A binder at this site had to cover a mixed surface, where helices presented tyrosines, methionine, glycine and proline beside strands and a loop rich in arginine and glutamate. The target was a PadR N-terminal domain-containing transcription regulator from Bacillota, and the binder was a nanobody. All structures and outcomes were computed predictions, with nothing measured in a laboratory.

Target sequence: MAKEHNFFKMEMLILLILKQGNCYGYELAGILKKQTEGIIDIKMGTLYPILYKLADDHCITGMEVREGRRTKIIYKLEPKGEALLVTLQKRYTVWVQAIDMIMKGA

Starting nanobody: EVQLVESGGRLVRTGGSLRLSCAASGSVSSIDFIGWFRQAPGKEREVVALIHRTGGETWHADFVKGRFTISRDNAKNTVYLQMNSLKPEDTAVYYCAALLRGTDWFRWGQGTQVTVSS

Numbering ran sequentially along each chain and followed no antibody scheme. Each candidate was built on the best design so far, called the reference, and compared with it.

D32S shortened a CDR1 aspartate that hydrogen-bonded to target Y26. Placing it in the starting reference greatly loosened the predicted grip, and the nanobody could no longer be positioned reliably. Serine may have lacked the reach or charge of the carboxylate.

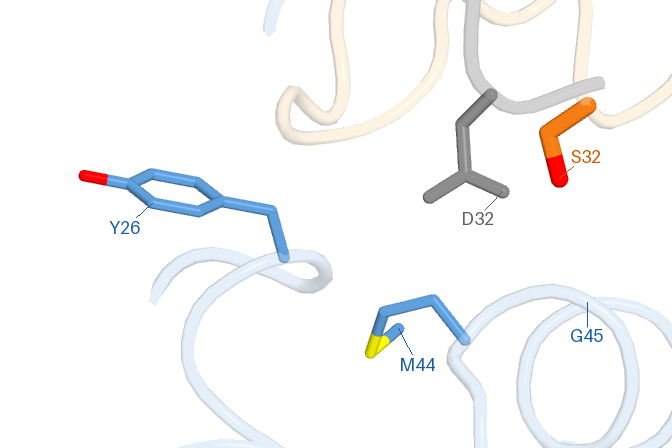
D32S is shown near target Y26, M44 and G45, with the old side chain gray, the new one orange and target residues blue. Only one of the repeated predictions is pictured each time, with dashes for its possible hydrogen bonds; the discussion ignores those that don't recur across predictions.

W105A removed a CDR3 indole that lay against target E67, R70, T71 and K72. The substitution badly hurt predicted binding and left the docking uncertain. The broad ring probably covered the aliphatic parts of these polar side chains, which a methyl group could not do.

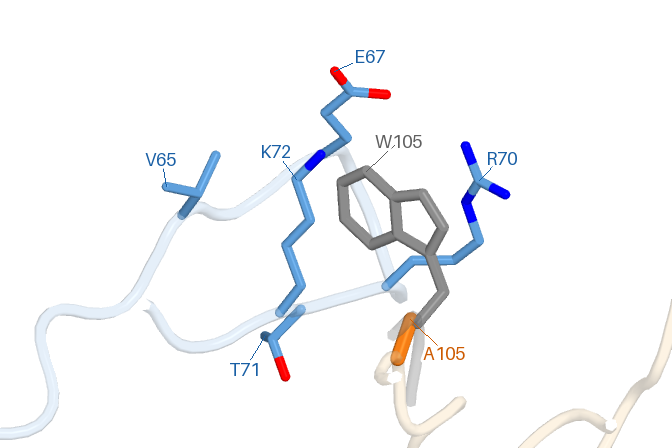
W105A is overlaid on the reference pose beside target E67, R70, T71 and K72.

L100W enlarged a CDR3 leucine that only grazed target Y26. It made modelled binding much weaker, with no dependable arrangement of the complex. So slight a contact did not explain the loss, though the larger ring may have disturbed the loop's own shape.

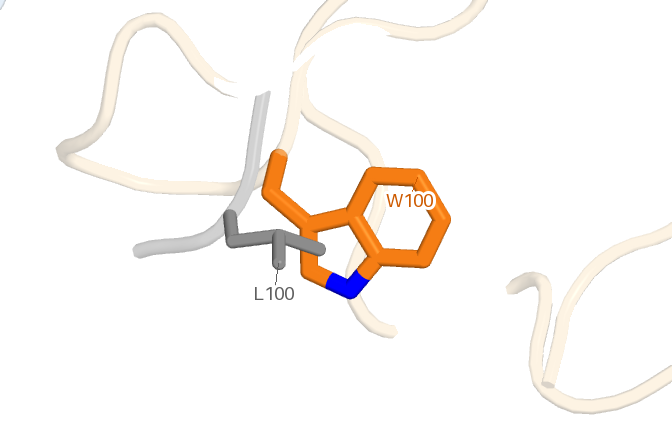
L100W is shown with no target residue near enough to be drawn.

D32L+L50I+R107M changed the aspartate bonded to target Y26, a CDR2 leucine over target G45 and P49, and a CDR3 arginine against target R69. According to the prediction, this candidate bound far worse than the reference. Its placement was unreliable, and although the result echoed D32S, no single substitution could be blamed.

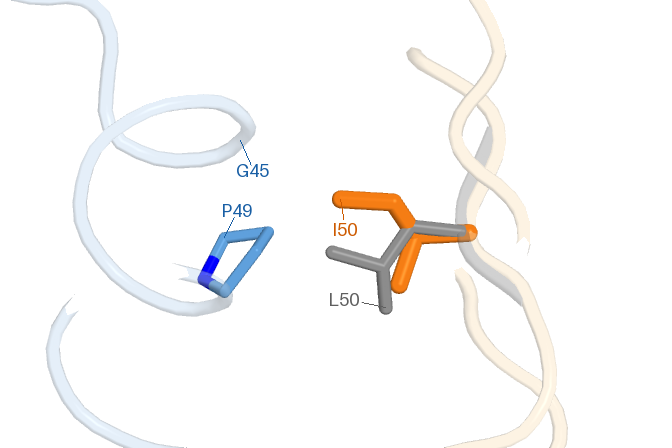
L50I is overlaid on the reference pose beside target G45 and P49.

R107Y, on its own, replaced the arginine lying against target R69. Modelled binding moved upward, and this candidate became the reference. The tyrosine rested against target R70 and hydrogen-bonded to it. A neutral ring with a hydroxyl plausibly suited this arginine-rich patch by offering contact without adding positive charge.

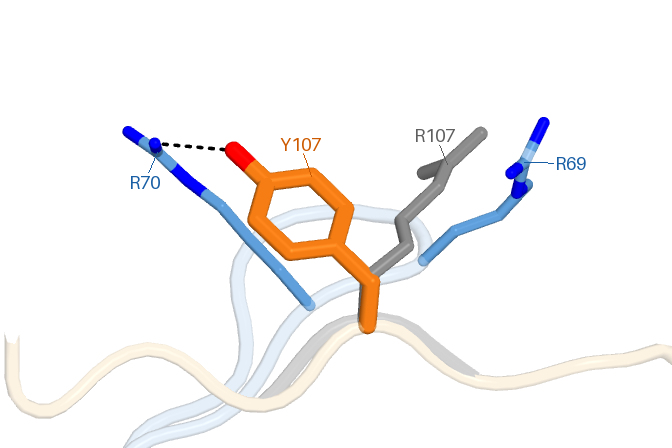
R107Y is shown with target R69 and R70.

F33Y added a hydroxyl to the CDR1 ring seated on target M44, G45 and Y48. Grafting it onto the reference sharply loosened the computed grip. The tyrosine kept target M44 and G45 but lost Y48, while binder H52 and W108 lost their packing against target G45 and T71, respectively. The site may have had little room for an extra polar atom.

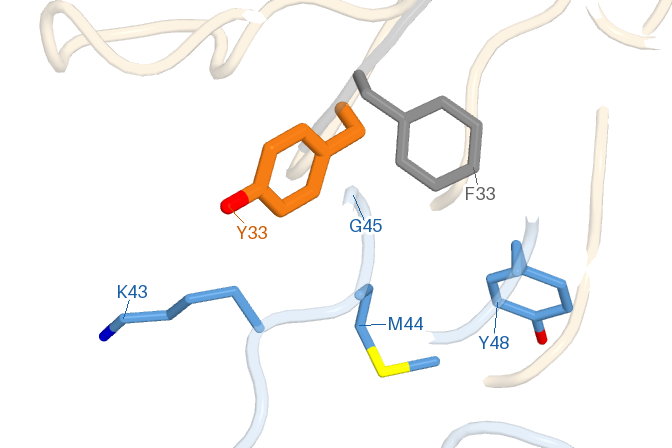
F33Y is shown with target K43, M44, G45 and Y48.

F33L+F106Y+Y107A altered that same ring, the tyrosine on target R70, and CDR3 F106, which touched target Y48 and paired its backbone with target T71. Together they hurt predicted binding severely. L33 retained the old contacts, and Y106 kept the backbone bond while trading target Y48 for I73 and a hydrogen bond to target Y52. A107 made no lasting contact, and binder W108 lost its hydrogen bonds to target R69 and T71. Loosening along that edge may have outweighed the new bond, but the substitutions were not separated.

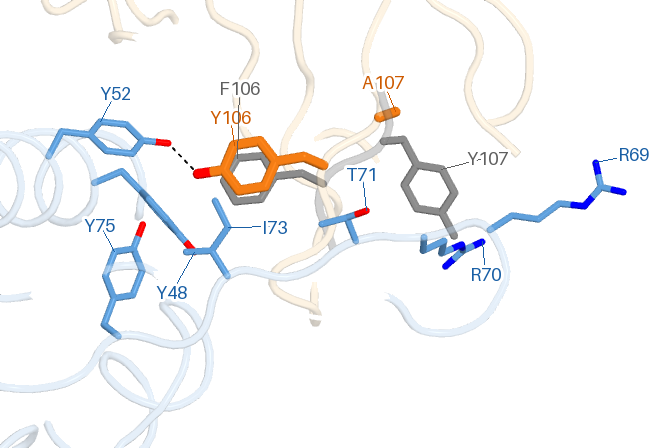
F106Y and Y107A are shown with target Y48, Y52, R70, T71 and I73.

H52M replaced a CDR2 histidine that sat on target G45 and hydrogen-bonded to its backbone. It made predicted binding stronger and joined R107Y in the reference. Methionine kept the contact without the hydrogen bond. Because glycine leaves the helix backbone exposed, a flexible nonpolar chain may have fitted this shallow spot more comfortably than a rigid ring.

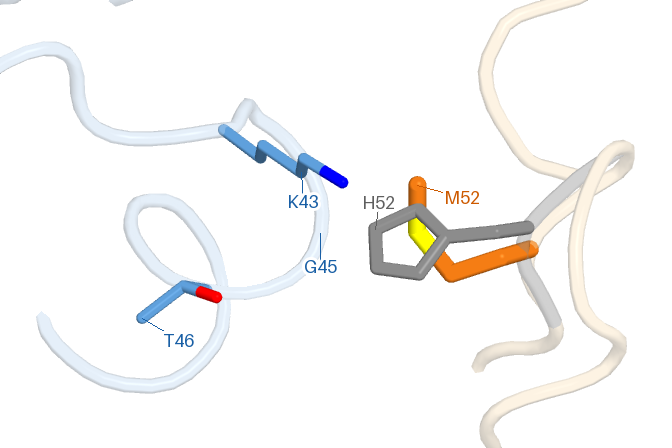
H52M is shown with target K43, G45 and T46.

W59I put a branched chain in place of the CDR2 indole on target P49. The candidate was predicted to bind far worse than the reference. Isoleucine touched target T46 and P49, and binder D104 gained a hydrogen bond to target Y48, while binder W108 no longer lay against target R69. Proline stacks well on aromatic faces, so the missing ring probably mattered more than the added contacts.

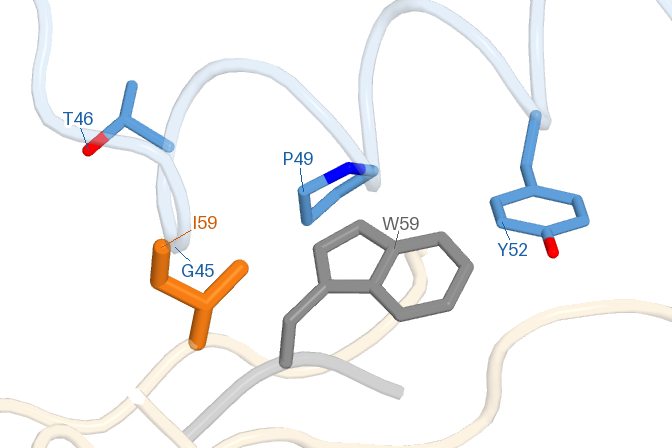
W59I is shown with target G45, T46, P49 and Y52.

F33M+L50I+L99I reshaped the hydrophobic patch, where F33 and CDR3 L99 both met target M44 and Y48, and L50 met target P49. Computed binding moved steeply downward. I50 still touched target P49, but M33 and I99 both lost target M44 while keeping Y48, and I99 picked up target Y26. Uncovering the target methionine was a plausible cost of the combination.

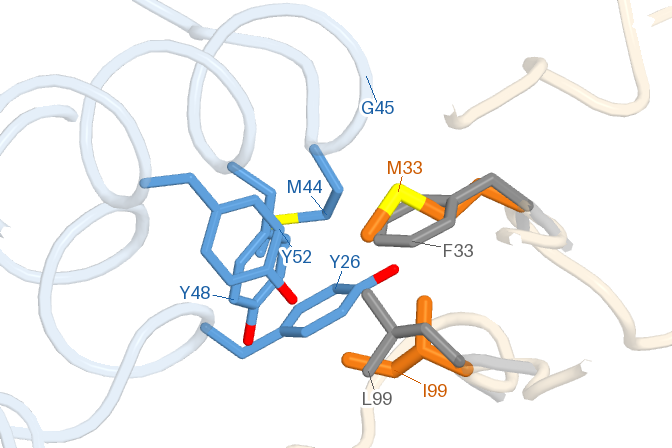
F33M and L99I are shown with target Y26, M44 and Y48.

F33P+T103I+D104S changed the ring on target M44 and Y48, a CDR3 threonine that brushed target Y26, and the neighbouring aspartate. That aspartate nestled among target Y24, Y26 and K72 and hydrogen-bonded to the backbone of G25 and Y26. Adding the set to the reference greatly weakened the predicted hold, leaving no trustworthy geometry. Losing either the ring or the carboxylate could have been responsible, as could proline's constraint on the backbone.

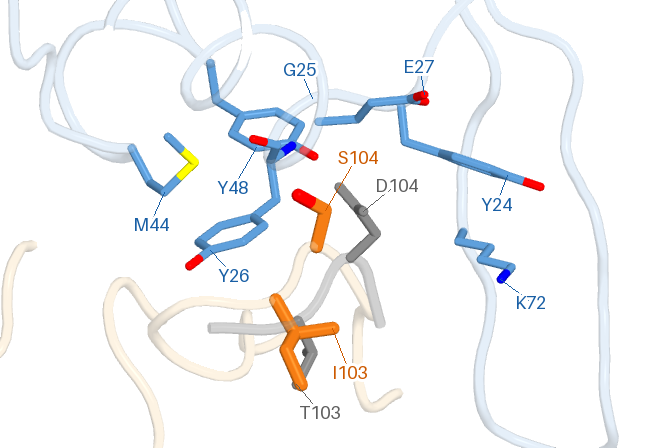
D104S and T103I are overlaid on the reference pose near target Y24, G25, Y26, E27 and K72.

L50I+T54E+Y107R changed the leucine on target P49, a CDR2 threonine without a persistent contact, and the tyrosine bonded to target R70. The combination helped predicted binding and became the reference, retaining H52M while undoing R107Y. I50 stayed on target P49, E54 found no regular partner, and R107 returned to target R69 despite their like charges. These contacts did not explain the gain, especially as tyrosine had earlier been favored at 107, and the credit belonged to the set as a whole.

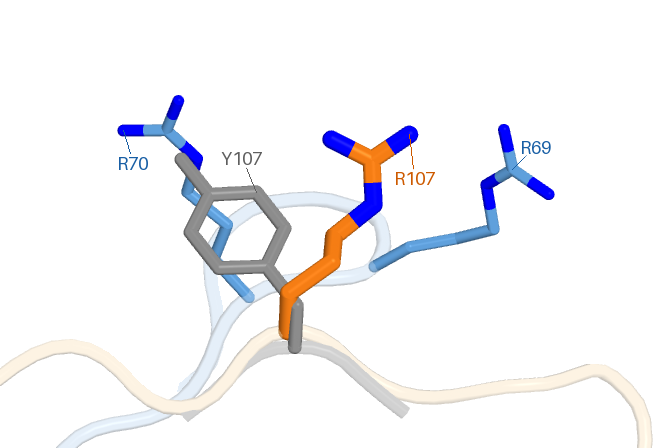
Y107R is shown with target R69 and R70.

M52F+W105D+R107Y replaced the methionine on target G45, the indole across target E67, R70, T71 and K72, and the arginine on target R69. It made modelled binding much weaker. F52 spread over target M44, G45 and P49, Y107 met target R70, and D105 formed salt bridges with target R70 and K72. Among other shifts, binder F33 and L99 lost target M44, and binder D104 lost target K72. The salt bridges apparently could not make up for the lost packing, though the phenylalanine may also have displaced its neighbours.

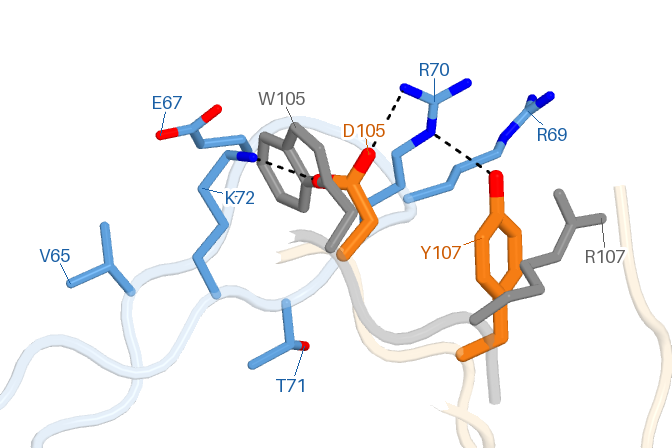
W105D and R107Y are shown with target E67, R69, R70, T71 and K72.

D104T changed only the aspartate among target Y24, Y26 and K72, which in this reference hydrogen-bonded to the backbone of target G25, Y26 and E27. By the prediction, the candidate bound far worse, and its orientation was unresolved. Backbone amides at the start of a helix welcome a carboxylate, and a neutral threonine was probably a poor substitute.

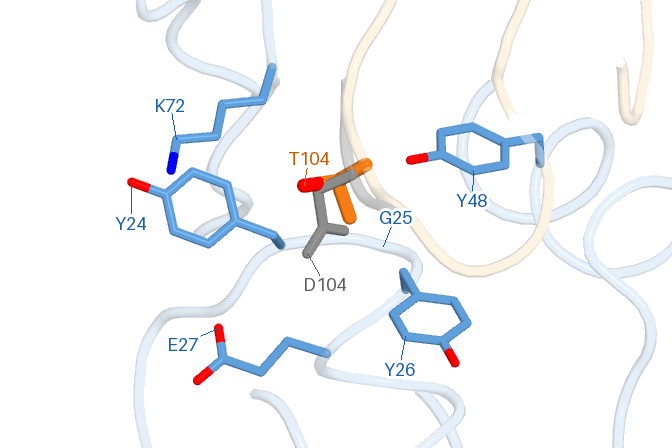
D104T is overlaid on the reference pose near target Y24, G25, Y26, E27 and K72.

I50M+D104F+W105V exchanged the isoleucine on target P49, that same aspartate, and the indole on the target's strands. Predicted binding fell far below the reference, with no credible docking. Phenylalanine could not accept the aspartate's hydrogen bonds and valine offered much less surface than tryptophan, so both were likely contributors.

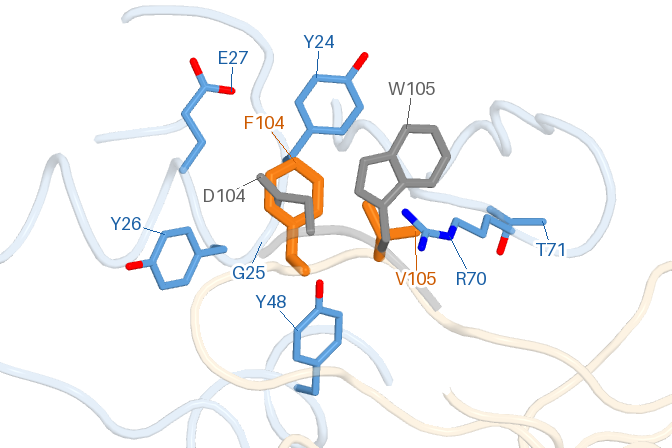
D104F and W105V are overlaid on the reference pose near target G25, Y26, E27, R70 and T71.

W59Y swapped the indole, now touching target P49 and Y52, for a phenol. This left the computed grip about the same, and the reference kept its tryptophan. Tyrosine preserved both contacts. Set beside W59I, the result suggested that an aromatic face mattered here more than the particular ring.

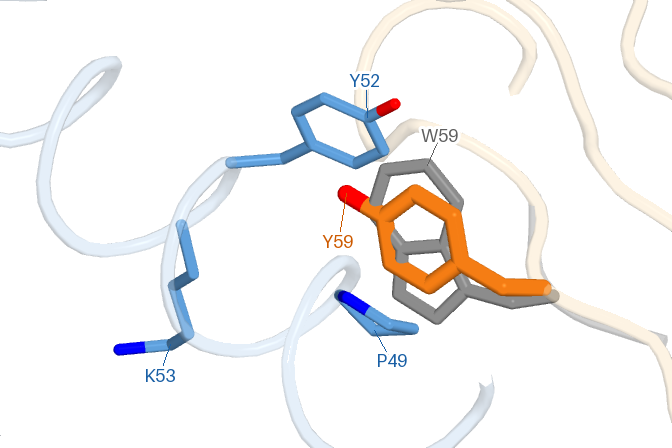
W59Y is shown with target P49, Y52 and K53.

W105D, now alone, replaced the ring covering target E67, R70, T71 and K72. It hurt modelled binding greatly. The aspartate touched only target R70 and made no salt bridge. Binder D104 gained a hydrogen bond to target Y48, but binder D32 lost target M44, and target R69 lost its contact with binder R107 and its backbone bond to W108. As with alanine, the likely problem was the loss of a broad packing surface.

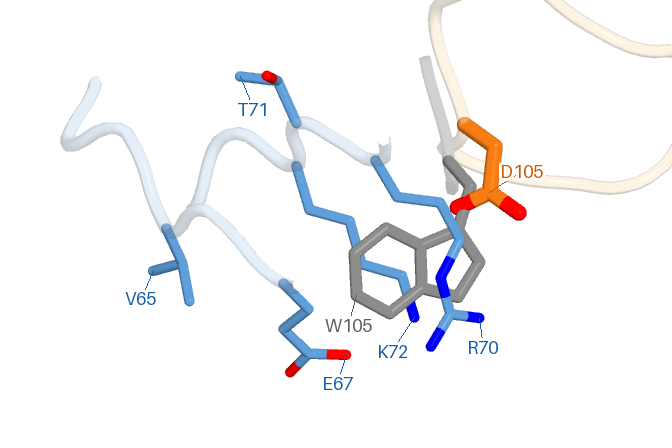
W105D is shown with target V65, E67, R70, T71 and K72.

L100R put a positive charge on a CDR3 position that had no consistent target contact in the reference. It made predicted binding much weaker, and the complex had no well-defined arrangement. Direct contacts again offered no explanation, although together with L100W the result hinted that leucine supported the loop's conformation.

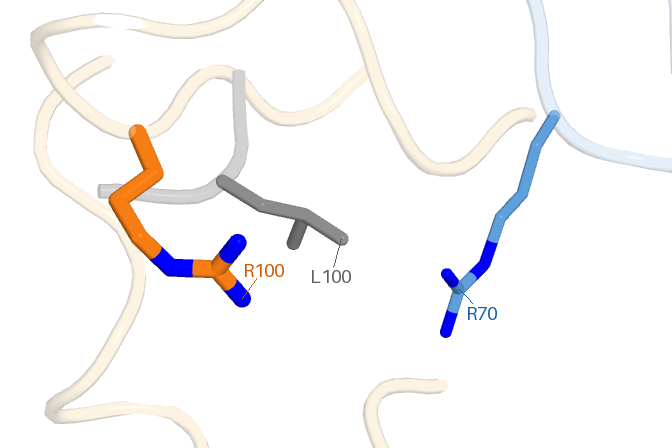
L100R is overlaid on the reference pose near target R70.

F33V shortened the side chain resting on target M44 and Y48. The candidate was expected to bind far worse than the reference and could not be placed with confidence. Valine was still hydrophobic, but probably too short to span the surface that phenylalanine had covered.

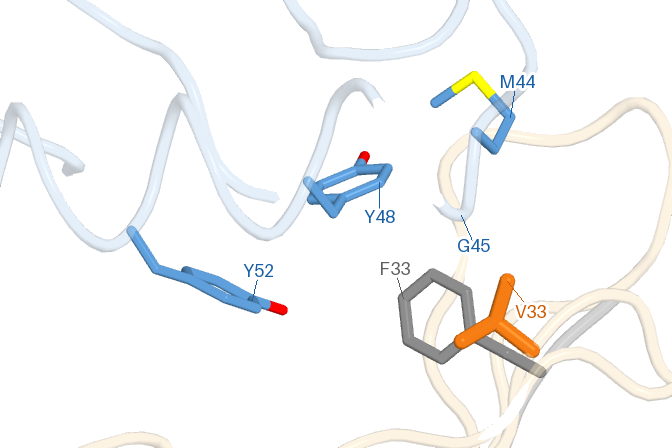
F33V is shown with target M44, G45, Y48 and Y52.

The best design overall differed from the start by L50I+H52M+T54E, with position 107 back at its original arginine. It was predicted to bind far better than the starting nanobody, through a confidently modelled interface.

Final sequence: EVQLVESGGRLVRTGGSLRLSCAASGSVSSIDFIGWFRQAPGKEREVVAIIMREGGETWHADFVKGRFTISRDNAKNTVYLQMNSLKPEDTAVYYCAALLRGTDWFRWGQGTQVTVSS

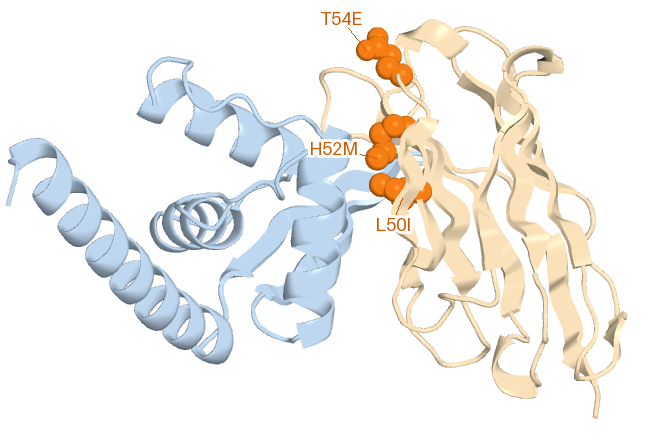
The final complex is shown with the target pale blue, the binder pale orange and the side chains changed by L50I+H52M+T54E as orange spheres.

The predictions favored a binder anchored through CDR3, with the D104 carboxylate against the backbone of target G25, Y26 and E27, and the W105 indole across target E67, R70, T71 and K72. Binder F106 and framework W108 added backbone hydrogen bonds to target T71 and R69. Elsewhere in the framework, F37 and V47 covered target Y52 and R45 formed a salt bridge with target E64, though these were never varied.

Over the target helix from M44 to Y52, the predictions favored nonpolar side chains of particular shapes: phenylalanine at binder 33, methionine over histidine at 52, and tryptophan or tyrosine at 59, with L99 alongside. I50 and E54 were favored only as part of a set, and 107 accepted arginine or tyrosine depending on context. The changes to avoid were removing the carboxylate at 32 or 104, trading the ring at 105 for a small or acidic side chain, making 59 aliphatic, shrinking or hydroxylating F33, and putting a bulky or charged residue in place of L100, however little of the target that leucine touched.